# Mutations in a minibinder against the DjlA N-terminal domain

The target is a co-chaperone DjlA N-terminal domain-containing protein from Hyphomicrobiales.

Target sequence: MSLWTKLVNFVEGVDEETQLKDLHEEELRIASAALLINAGSIDGNFDPNEKHKVKALLQRRFDLSSDELKRLFQDASAEERDAVDLYRFTKVLCRELDQDGRKRIVEMLWEVVMADGVVDEFESNLVWRVAELIGVSTRDRVILRKMVEARLAN

Starting binder sequence: PPSERRREYSAFFLITEAILAVKRAASGGKDYIRRAIEVLEEVEEYPSYREDARELIEALRRKLAQ

Here is the predicted structure of the unmutated complex.
Amino acid sequence: MSLWTKLVNFVEGVDEETQLKDLHEEELRIASAALLINAGSIDGNFDPNEKHKVKALLQRRFDLSSDELKRLFQDASAEERDAVDLYRFTKVLCRELDQDGRKRIVEMLWEVVMADGVVDEFESNLVWRVAELIGVSTRDRVILRKMVEARLAN
Amino acid sequence: PPSERRREYSAFFLITEAILAVKRAASGGKDYIRRAIEVLEEVEEYPSYREDARELIEALRRKLAQ
């Protein structure tokens, strides 16, 4: 079921309690994807290999169809985008999400980068950079990483 | 041109704001419904999301008319 179908169903009152939980997770998924795609704006452009890695992670972990991913990367891969837009977005997240919501984003990012069992330095730095932008403490970043590592060890 | 690409990039951030506004509309009454419509009208200006935004605006307008 697409995000837009879930939003329409939520508005029309179909299974409100179930849709509310699903909608919260979709909100965090999209925010996570947006942050990953635009993290290159902070440090410069992603190289082609890094773009492929992020695209594959988003497709696998966030259950995005090839068409959704293509649209998302076409819109976000206009490499002249303003870093100010990313900064404004992180301010919106800090204003609209409570600390638990922001921590859930960091947890999702750790889940994405650990999906293959090995986290490289680029991926680790990406999670740390995003966590800094959305106001998640260094202590919580470490705790959330350990929680995800323990979950995946089972 | 860069300005057109920048507008499409910004649509992704507006979509996230629209999701938040729609969630608030469930508990906040008609003012939050109107706010969600306003955000989605900005999303509608982006070709990649235009049809999706229109469908959601129509659903919100139906709810507003109740």

All structures and binding changes described here are computational predictions, not experimental observations.

## 1. Leu56Ala

Evaluated in silico, Leu56Ala looks like a downgrade. In the parent, Leu56 on binder helix 3 rests against target Trp4, Leu7 and Val8, whereas the mutant cannot be placed reliably on the target. Alanine is probably too short to cover this hydrophobic patch.

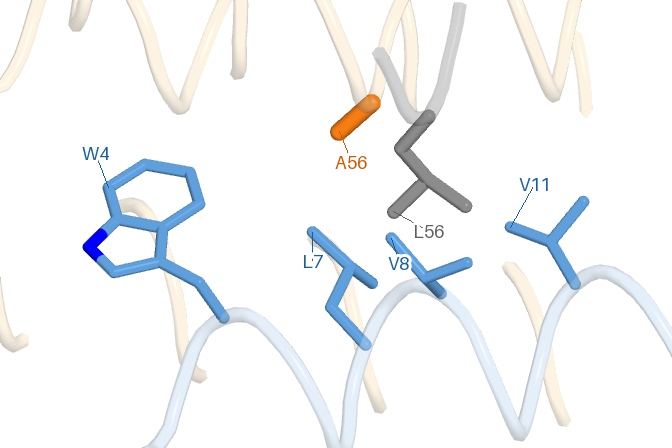
Leu56Ala near target Trp4, Leu7, Val8 and Val11, with the old side chain in gray, the new one in orange and target residues in blue. Only one of the repeated predictions is pictured each time, with dashes for its possible hydrogen bonds; only those that persist from model to model count as bonds in the text.

## 2. Ile15Asp + Val22Tyr + Arg24Tyr

The predicted verdict on Ile15Asp + Val22Tyr + Arg24Tyr is worsened binding. In the parent, these helix 1 residues contact target Trp4, Phe10 and Glu96, respectively, the last through a salt bridge. No dependable complex emerges for the mutant. Charge beside Trp4, added bulk beside Phe10 and removal of the ion pair could each contribute.

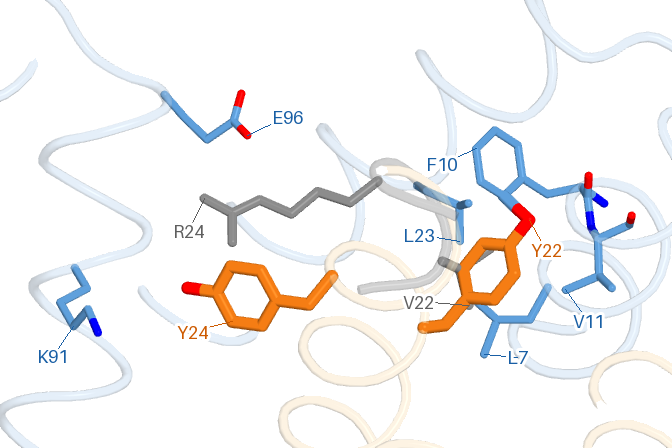
Val22Tyr and Arg24Tyr with target residues including Phe10, Leu23 and Glu96.

## 3. Arg6Trp

The binder with Arg6Trp is predicted to be comparable to the parent. Tryptophan at this loop position still touches target Asp82 but cannot form arginine's salt bridge, and contacts with target Asn38 and Asp85 lapse elsewhere. The ion pair appears dispensable, and the parent is retained.

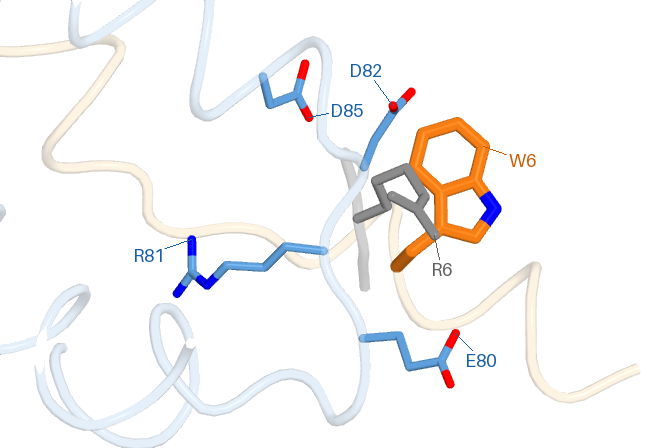
Arg6Trp beside target Glu80, Arg81, Asp82 and Asp85.

## 4. Leu20Ala + Leu56Met + Ala59Asp

The net result of Leu20Ala + Leu56Met + Ala59Asp is poorer predicted binding. The parent sets Leu20 of helix 1 against target Glu27 and Glu96, Leu56 against the Trp4 patch, and Ala59 of helix 3 against target Val11. The mutant's position is uncertain. A carboxylate beside valine is a plausible liability, but the mutations cannot be judged separately.

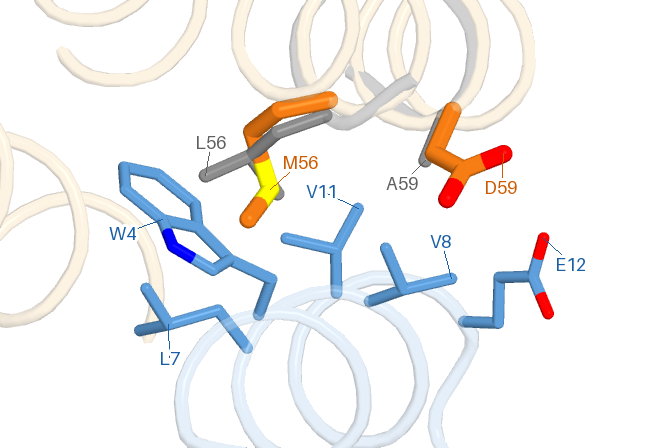
Leu56Met and Ala59Asp laid onto the parent's pose, near target Trp4, Leu7, Val8, Val11 and Glu12.

## 5. Tyr9Trp

If the binder carries Tyr9Trp, its affinity is expected to hold steady. The loop tyrosine hydrogen-bonds to target Asn38 and touches Ala76; tryptophan instead lies against target Asp85, Arg88 and Phe89, while binder Arg6 loses its salt bridge. The exchange seems roughly even and is not adopted.

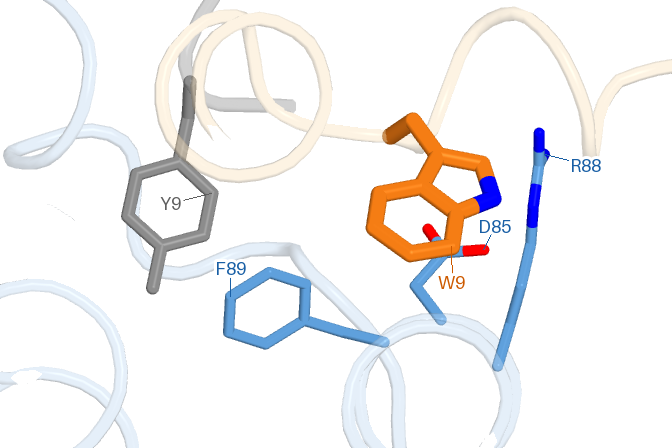
Tyr9Trp with target Asp85, Arg88 and Phe89, the old binder laid onto the new pose.

## 6. Ser10Thr + Asp52Ala + Leu56Met

For Ser10Thr + Asp52Ala + Leu56Met, predicted affinity worsens. In the parent's loop, Ser10 hydrogen-bonds to target Asp85, while Asp52 on helix 3 hydrogen-bonds to target Trp4 and pairs with Arg71. Alanine can do neither of aspartate's jobs, and the mutant has no well-defined binding mode. Leu56Met recurs from mutant 4, but again is not isolated.

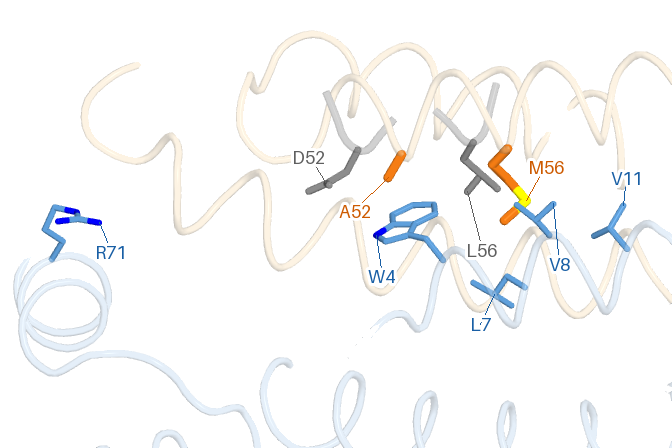
Leu56Met and Asp52Ala near target Trp4, Leu7, Val8 and Arg71.

## 7. Glu8Gly + Phe12Val + Phe13Ser

In silico, Glu8Gly + Phe12Val + Phe13Ser looks like a major upgrade, and it becomes the parent. On helix 1, Phe12 had contacted target Ile30, Ala33, Ala34 and Leu72; valine keeps Ala34 and reaches Asp75, Ala76 and Phe89. Phe13 had lain against target Ala34, Asp85, Leu86 and Phe89, whereas serine only grazes that region. Loop position 8 is marginal before and after.

The binder shifts, bringing its Thr16 against target Arg88 and giving up several contacts, including the Arg6 salt bridge. Smaller side chains may let helix 1 seat better, and removing Glu8 may ease repulsion from an acidic surface. No single mutation can take the credit.

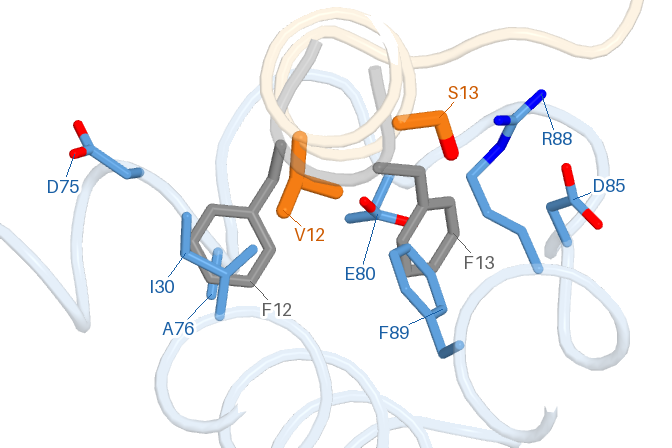
Phe12Val and Phe13Ser with target residues including Ile30, Asp75, Ala76, Asp85 and Phe89.

## 8. Glu55Gly

The computed verdict on Glu55Gly is steady binding. Glu55 on helix 3 leans on target Val8, which glycine hardly reaches, and binder Gly8 gains a backbone hydrogen bond to target Asp82. The glutamate's contact seems to matter little, and the parent stays.

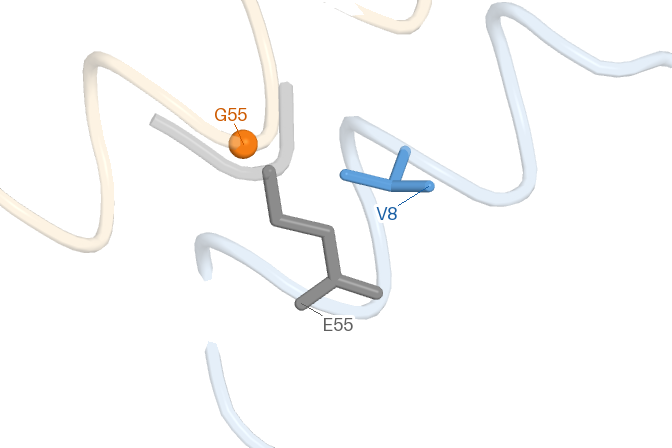
Glu55Gly next to target Val8.

## 9. Ala26Gly + Ser48Arg

The binder with Ala26Gly + Ser48Arg is predicted to bind more strongly than the parent, and replaces it. Ser48 on helix 3 has no persistent contact in the shifted parent, whereas arginine hydrogen-bonds to target Gln74 and forms a salt bridge with Asp75. On helix 1, Gly26 loosens alanine's contact with target Phe10. Binder Ser13 also gains a hydrogen bond to target Arg88. The new polar contacts may help, though the two mutations are not separated here.

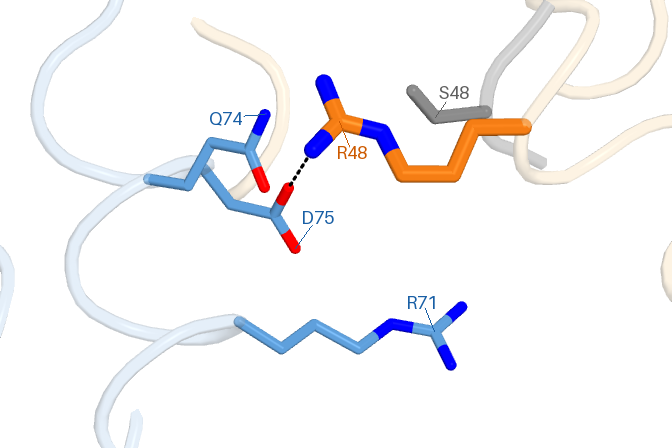
Ser48Arg near target Arg71, Gln74 and Asp75.

## 10. Thr16Ile + Lys23Asn

Overall, Thr16Ile + Lys23Asn gives much poorer predicted binding. In the parent's helix 1, Thr16 touches target Arg88 and Phe89. Lys23 lies along target Leu20 and Leu23, hydrogen-bonds to His24 and pairs with Glu27, although it is close to the like-charged Arg95. The mutant finds no convincing placement. Short, neutral asparagine probably cannot replace lysine, but isoleucine may also contribute.

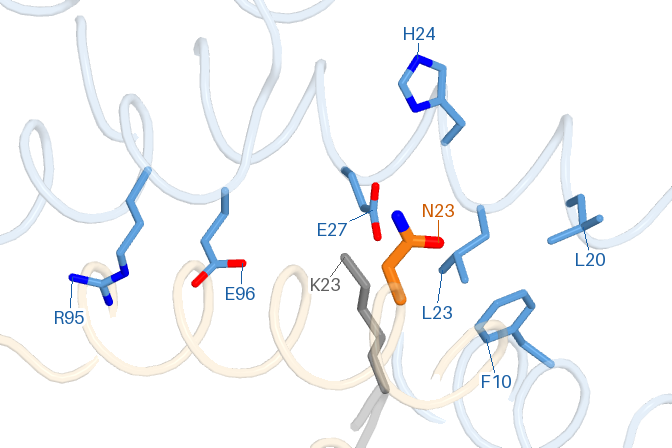
Lys23Asn with target residues including Leu20, Leu23, His24, Glu27 and Arg95.

## 11. Thr16Leu

With Thr16Leu in the binder, affinity is expected to rise, and the mutation is carried forward. Leucine keeps threonine's contact with target Phe89 and extends to Glu27, Ile30 and Ala31. Binder Val12 gains a backbone hydrogen bond with target Asp75, while Ser13 and Arg48 each lose a hydrogen bond. Leucine probably fills this largely nonpolar site better. Unlike threonine and isoleucine, it is not β-branched, which also suits a helix.

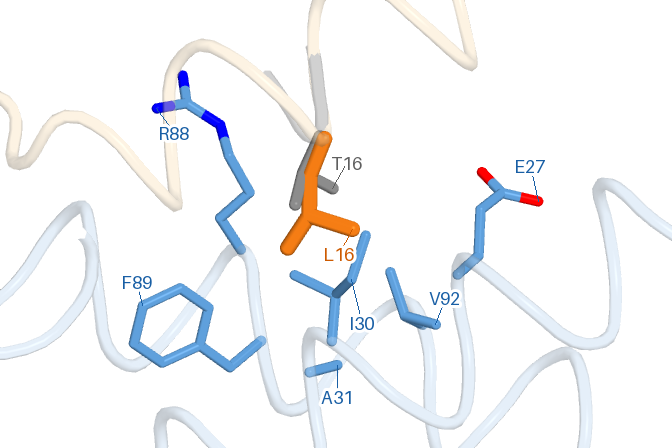
Thr16Leu among target Glu27, Ile30, Ala31, Arg88, Phe89 and Val92.

## 12. Leu56Phe

For Leu56Phe, modelled affinity worsens sharply. Phenylalanine retains leucine's contacts with target Trp4, Leu7 and Val8 and adds Val11, but binder Val12 loses its hold on target Asp75. The local contacts do not explain so large a drop; the ring may disturb how the binder sits. No replacement tried at position 56, alone or in combination, yields a mutant that matches its parent.

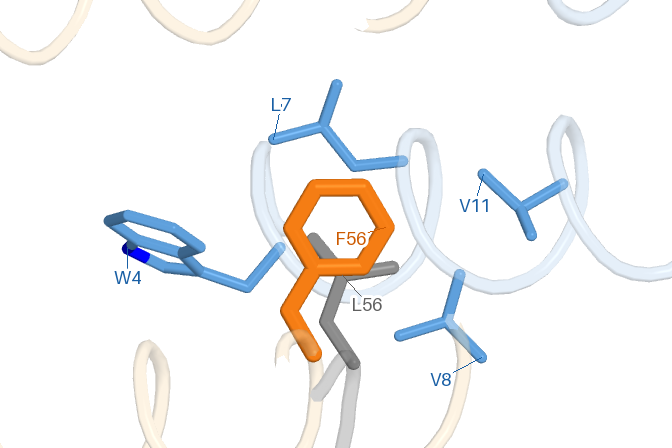
Leu56Phe against target Trp4, Leu7, Val8 and Val11.

## 13. Arg48Ser

Assessed in silico, the reversion Arg48Ser looks neutral. The salt bridge to target Asp75 disappears and serine only brushes Arg71, while binder Ser13 recovers its hydrogen bond to target Arg88. Arg48 stays in the parent but appears inessential in this background, which cautions against crediting it alone for mutant 9.

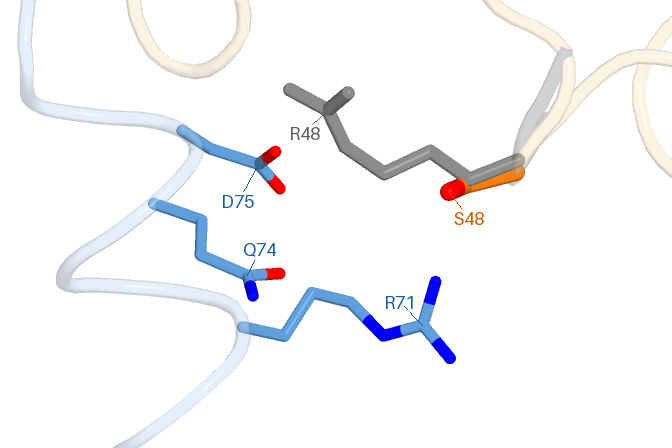
Arg48Ser near target Arg71, Gln74 and Asp75.

## 14. Ser10Asp

The predicted verdict on Ser10Asp is greatly worsened binding. Ser10 touches target Ala78 and hydrogen-bonds to Asp85 through both backbone and side chain. Aspartate trades these contacts for a salt bridge with target Arg88, and binder Val12 and Lys23 lose hydrogen bonds. Despite this ion pair and another between binder Glu17 and target Arg95, negative charge beside Asp85 probably displaces the loop.

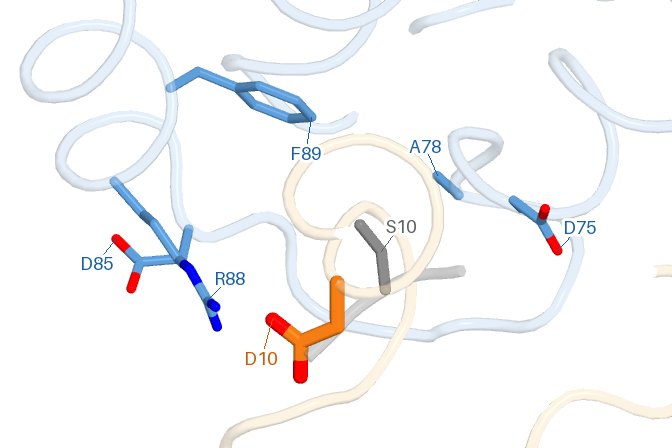
Ser10Asp with target Asp75, Ala78, Asp85, Arg88 and Phe89.

## 15. Ala11Phe + Lys63Glu

The binder with Ala11Phe + Lys63Glu is predicted to bind far more weakly than the parent. Ala11 on helix 1 had touched target Asp75, and Lys63 on helix 3 had rested on target Val11. The mutant's docking is unresolved. The ring may crowd Asp75, or the reversed charge may be repelled by nearby target Glu12.

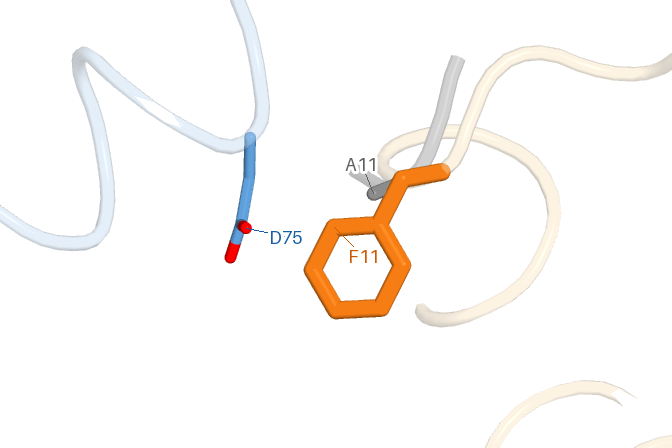
Ala11Phe laid onto the parent's pose, beside target Asp75.

## 16. Val12Ile

On balance, Val12Ile leaves predicted binding unaffected. Isoleucine keeps valine's contacts with target Ala34, Asp75, Ala76 and Phe89 and adds Ile30. The site seems to accept the extra carbon without rewarding it, and valine is retained.

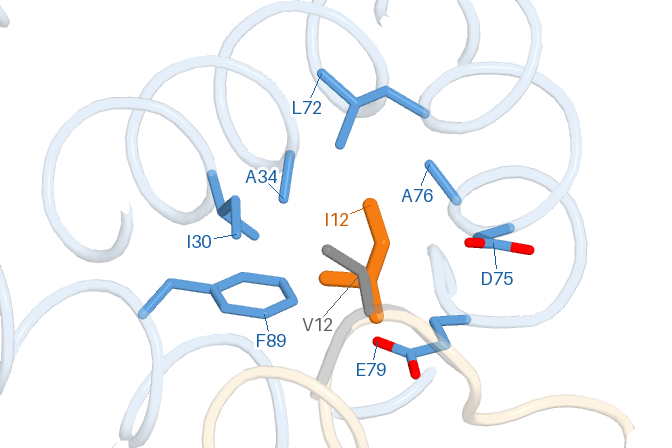
Val12Ile among target residues including Ile30, Ala34, Asp75, Ala76 and Phe89.

## 17. Ala11Ser

If the binder carries Ala11Ser, its affinity is expected to rise, making this mutant the parent. Serine gives up alanine's contact with target Asp75 and lightly touches Ser77 and Ala78. Binder Val12 likewise leaves Asp75 and picks up Ala78. A small polar residue may suit the edge of this target loop, but the contacts do not clearly explain the gain.

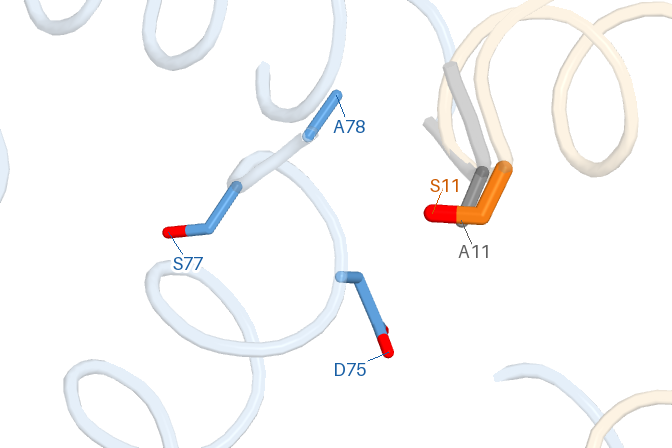
Ala11Ser near target Asp75, Ser77 and Ala78.

## 18. Ile19Glu

For Ile19Glu, computed affinity worsens markedly. Ile19 on helix 1 sits against target Leu3, Leu7 and Glu27, and the mutant yields no trustworthy complex. Glutamate probably fares badly because it puts a charge against two leucines and next to another carboxylate.

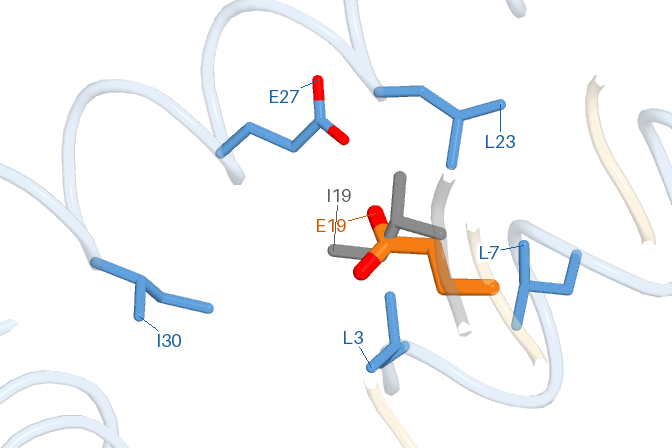
Ile19Glu with target Leu3, Leu7, Leu23, Glu27 and Ile30.

## What the predictions favor

The best design is mutant 17, carrying Glu8Gly + Ala11Ser + Phe12Val + Phe13Ser + Thr16Leu + Ala26Gly + Ser48Arg. It is predicted to bind far better than the starting binder, through a confidently modelled interface.

Final binder sequence: PPSERRRGYSSVSLILEAILAVKRAGSGGKDYIRRAIEVLEEVEEYPRYREDARELIEALRRKLAQ

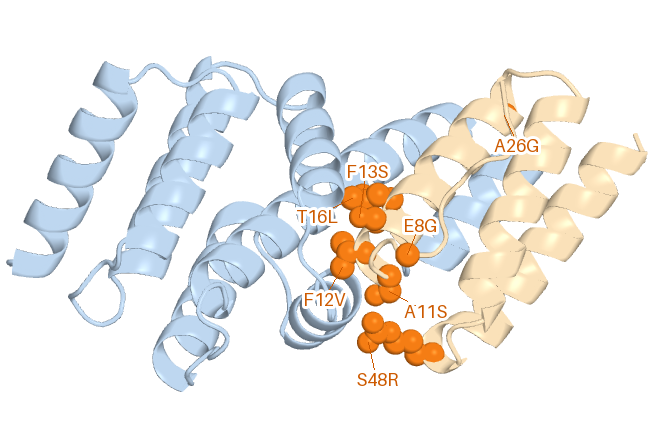
The final complex, with the target in pale blue, the binder in pale orange and side chains that differ from the start as orange spheres.

The predictions favor closely fitted aliphatic side chains on the target's N-terminal hydrophobic face. Binder Leu56 covers target Trp4, Leu7 and Val8, and Ile19 covers Leu3 and Leu7, supported by binder Ile15, Val22 and Leu60. Around target Ile30 and Phe89, they favor leucine at binder position 16 and valine or isoleucine at 12, with small residues at 11 and 13, although position 13 was only changed in combination.

The favored polar contacts are binder Ser10 and Ser13 hydrogen-bonding to target Asp85, and Lys23 engaging target His24 and Glu27. Binder Glu17 and Arg62 add salt bridges to target Arg88 and Glu12, though neither was tested by mutation. Binder positions 6, 9, 48 and 55 tolerate the changes tried.

The clearest things to avoid are acidic residues at binder positions 10 and 19, and either alanine or phenylalanine at 56. An extra contact or salt bridge does not by itself improve predicted binding, and fit to the surrounding surface appears to matter more.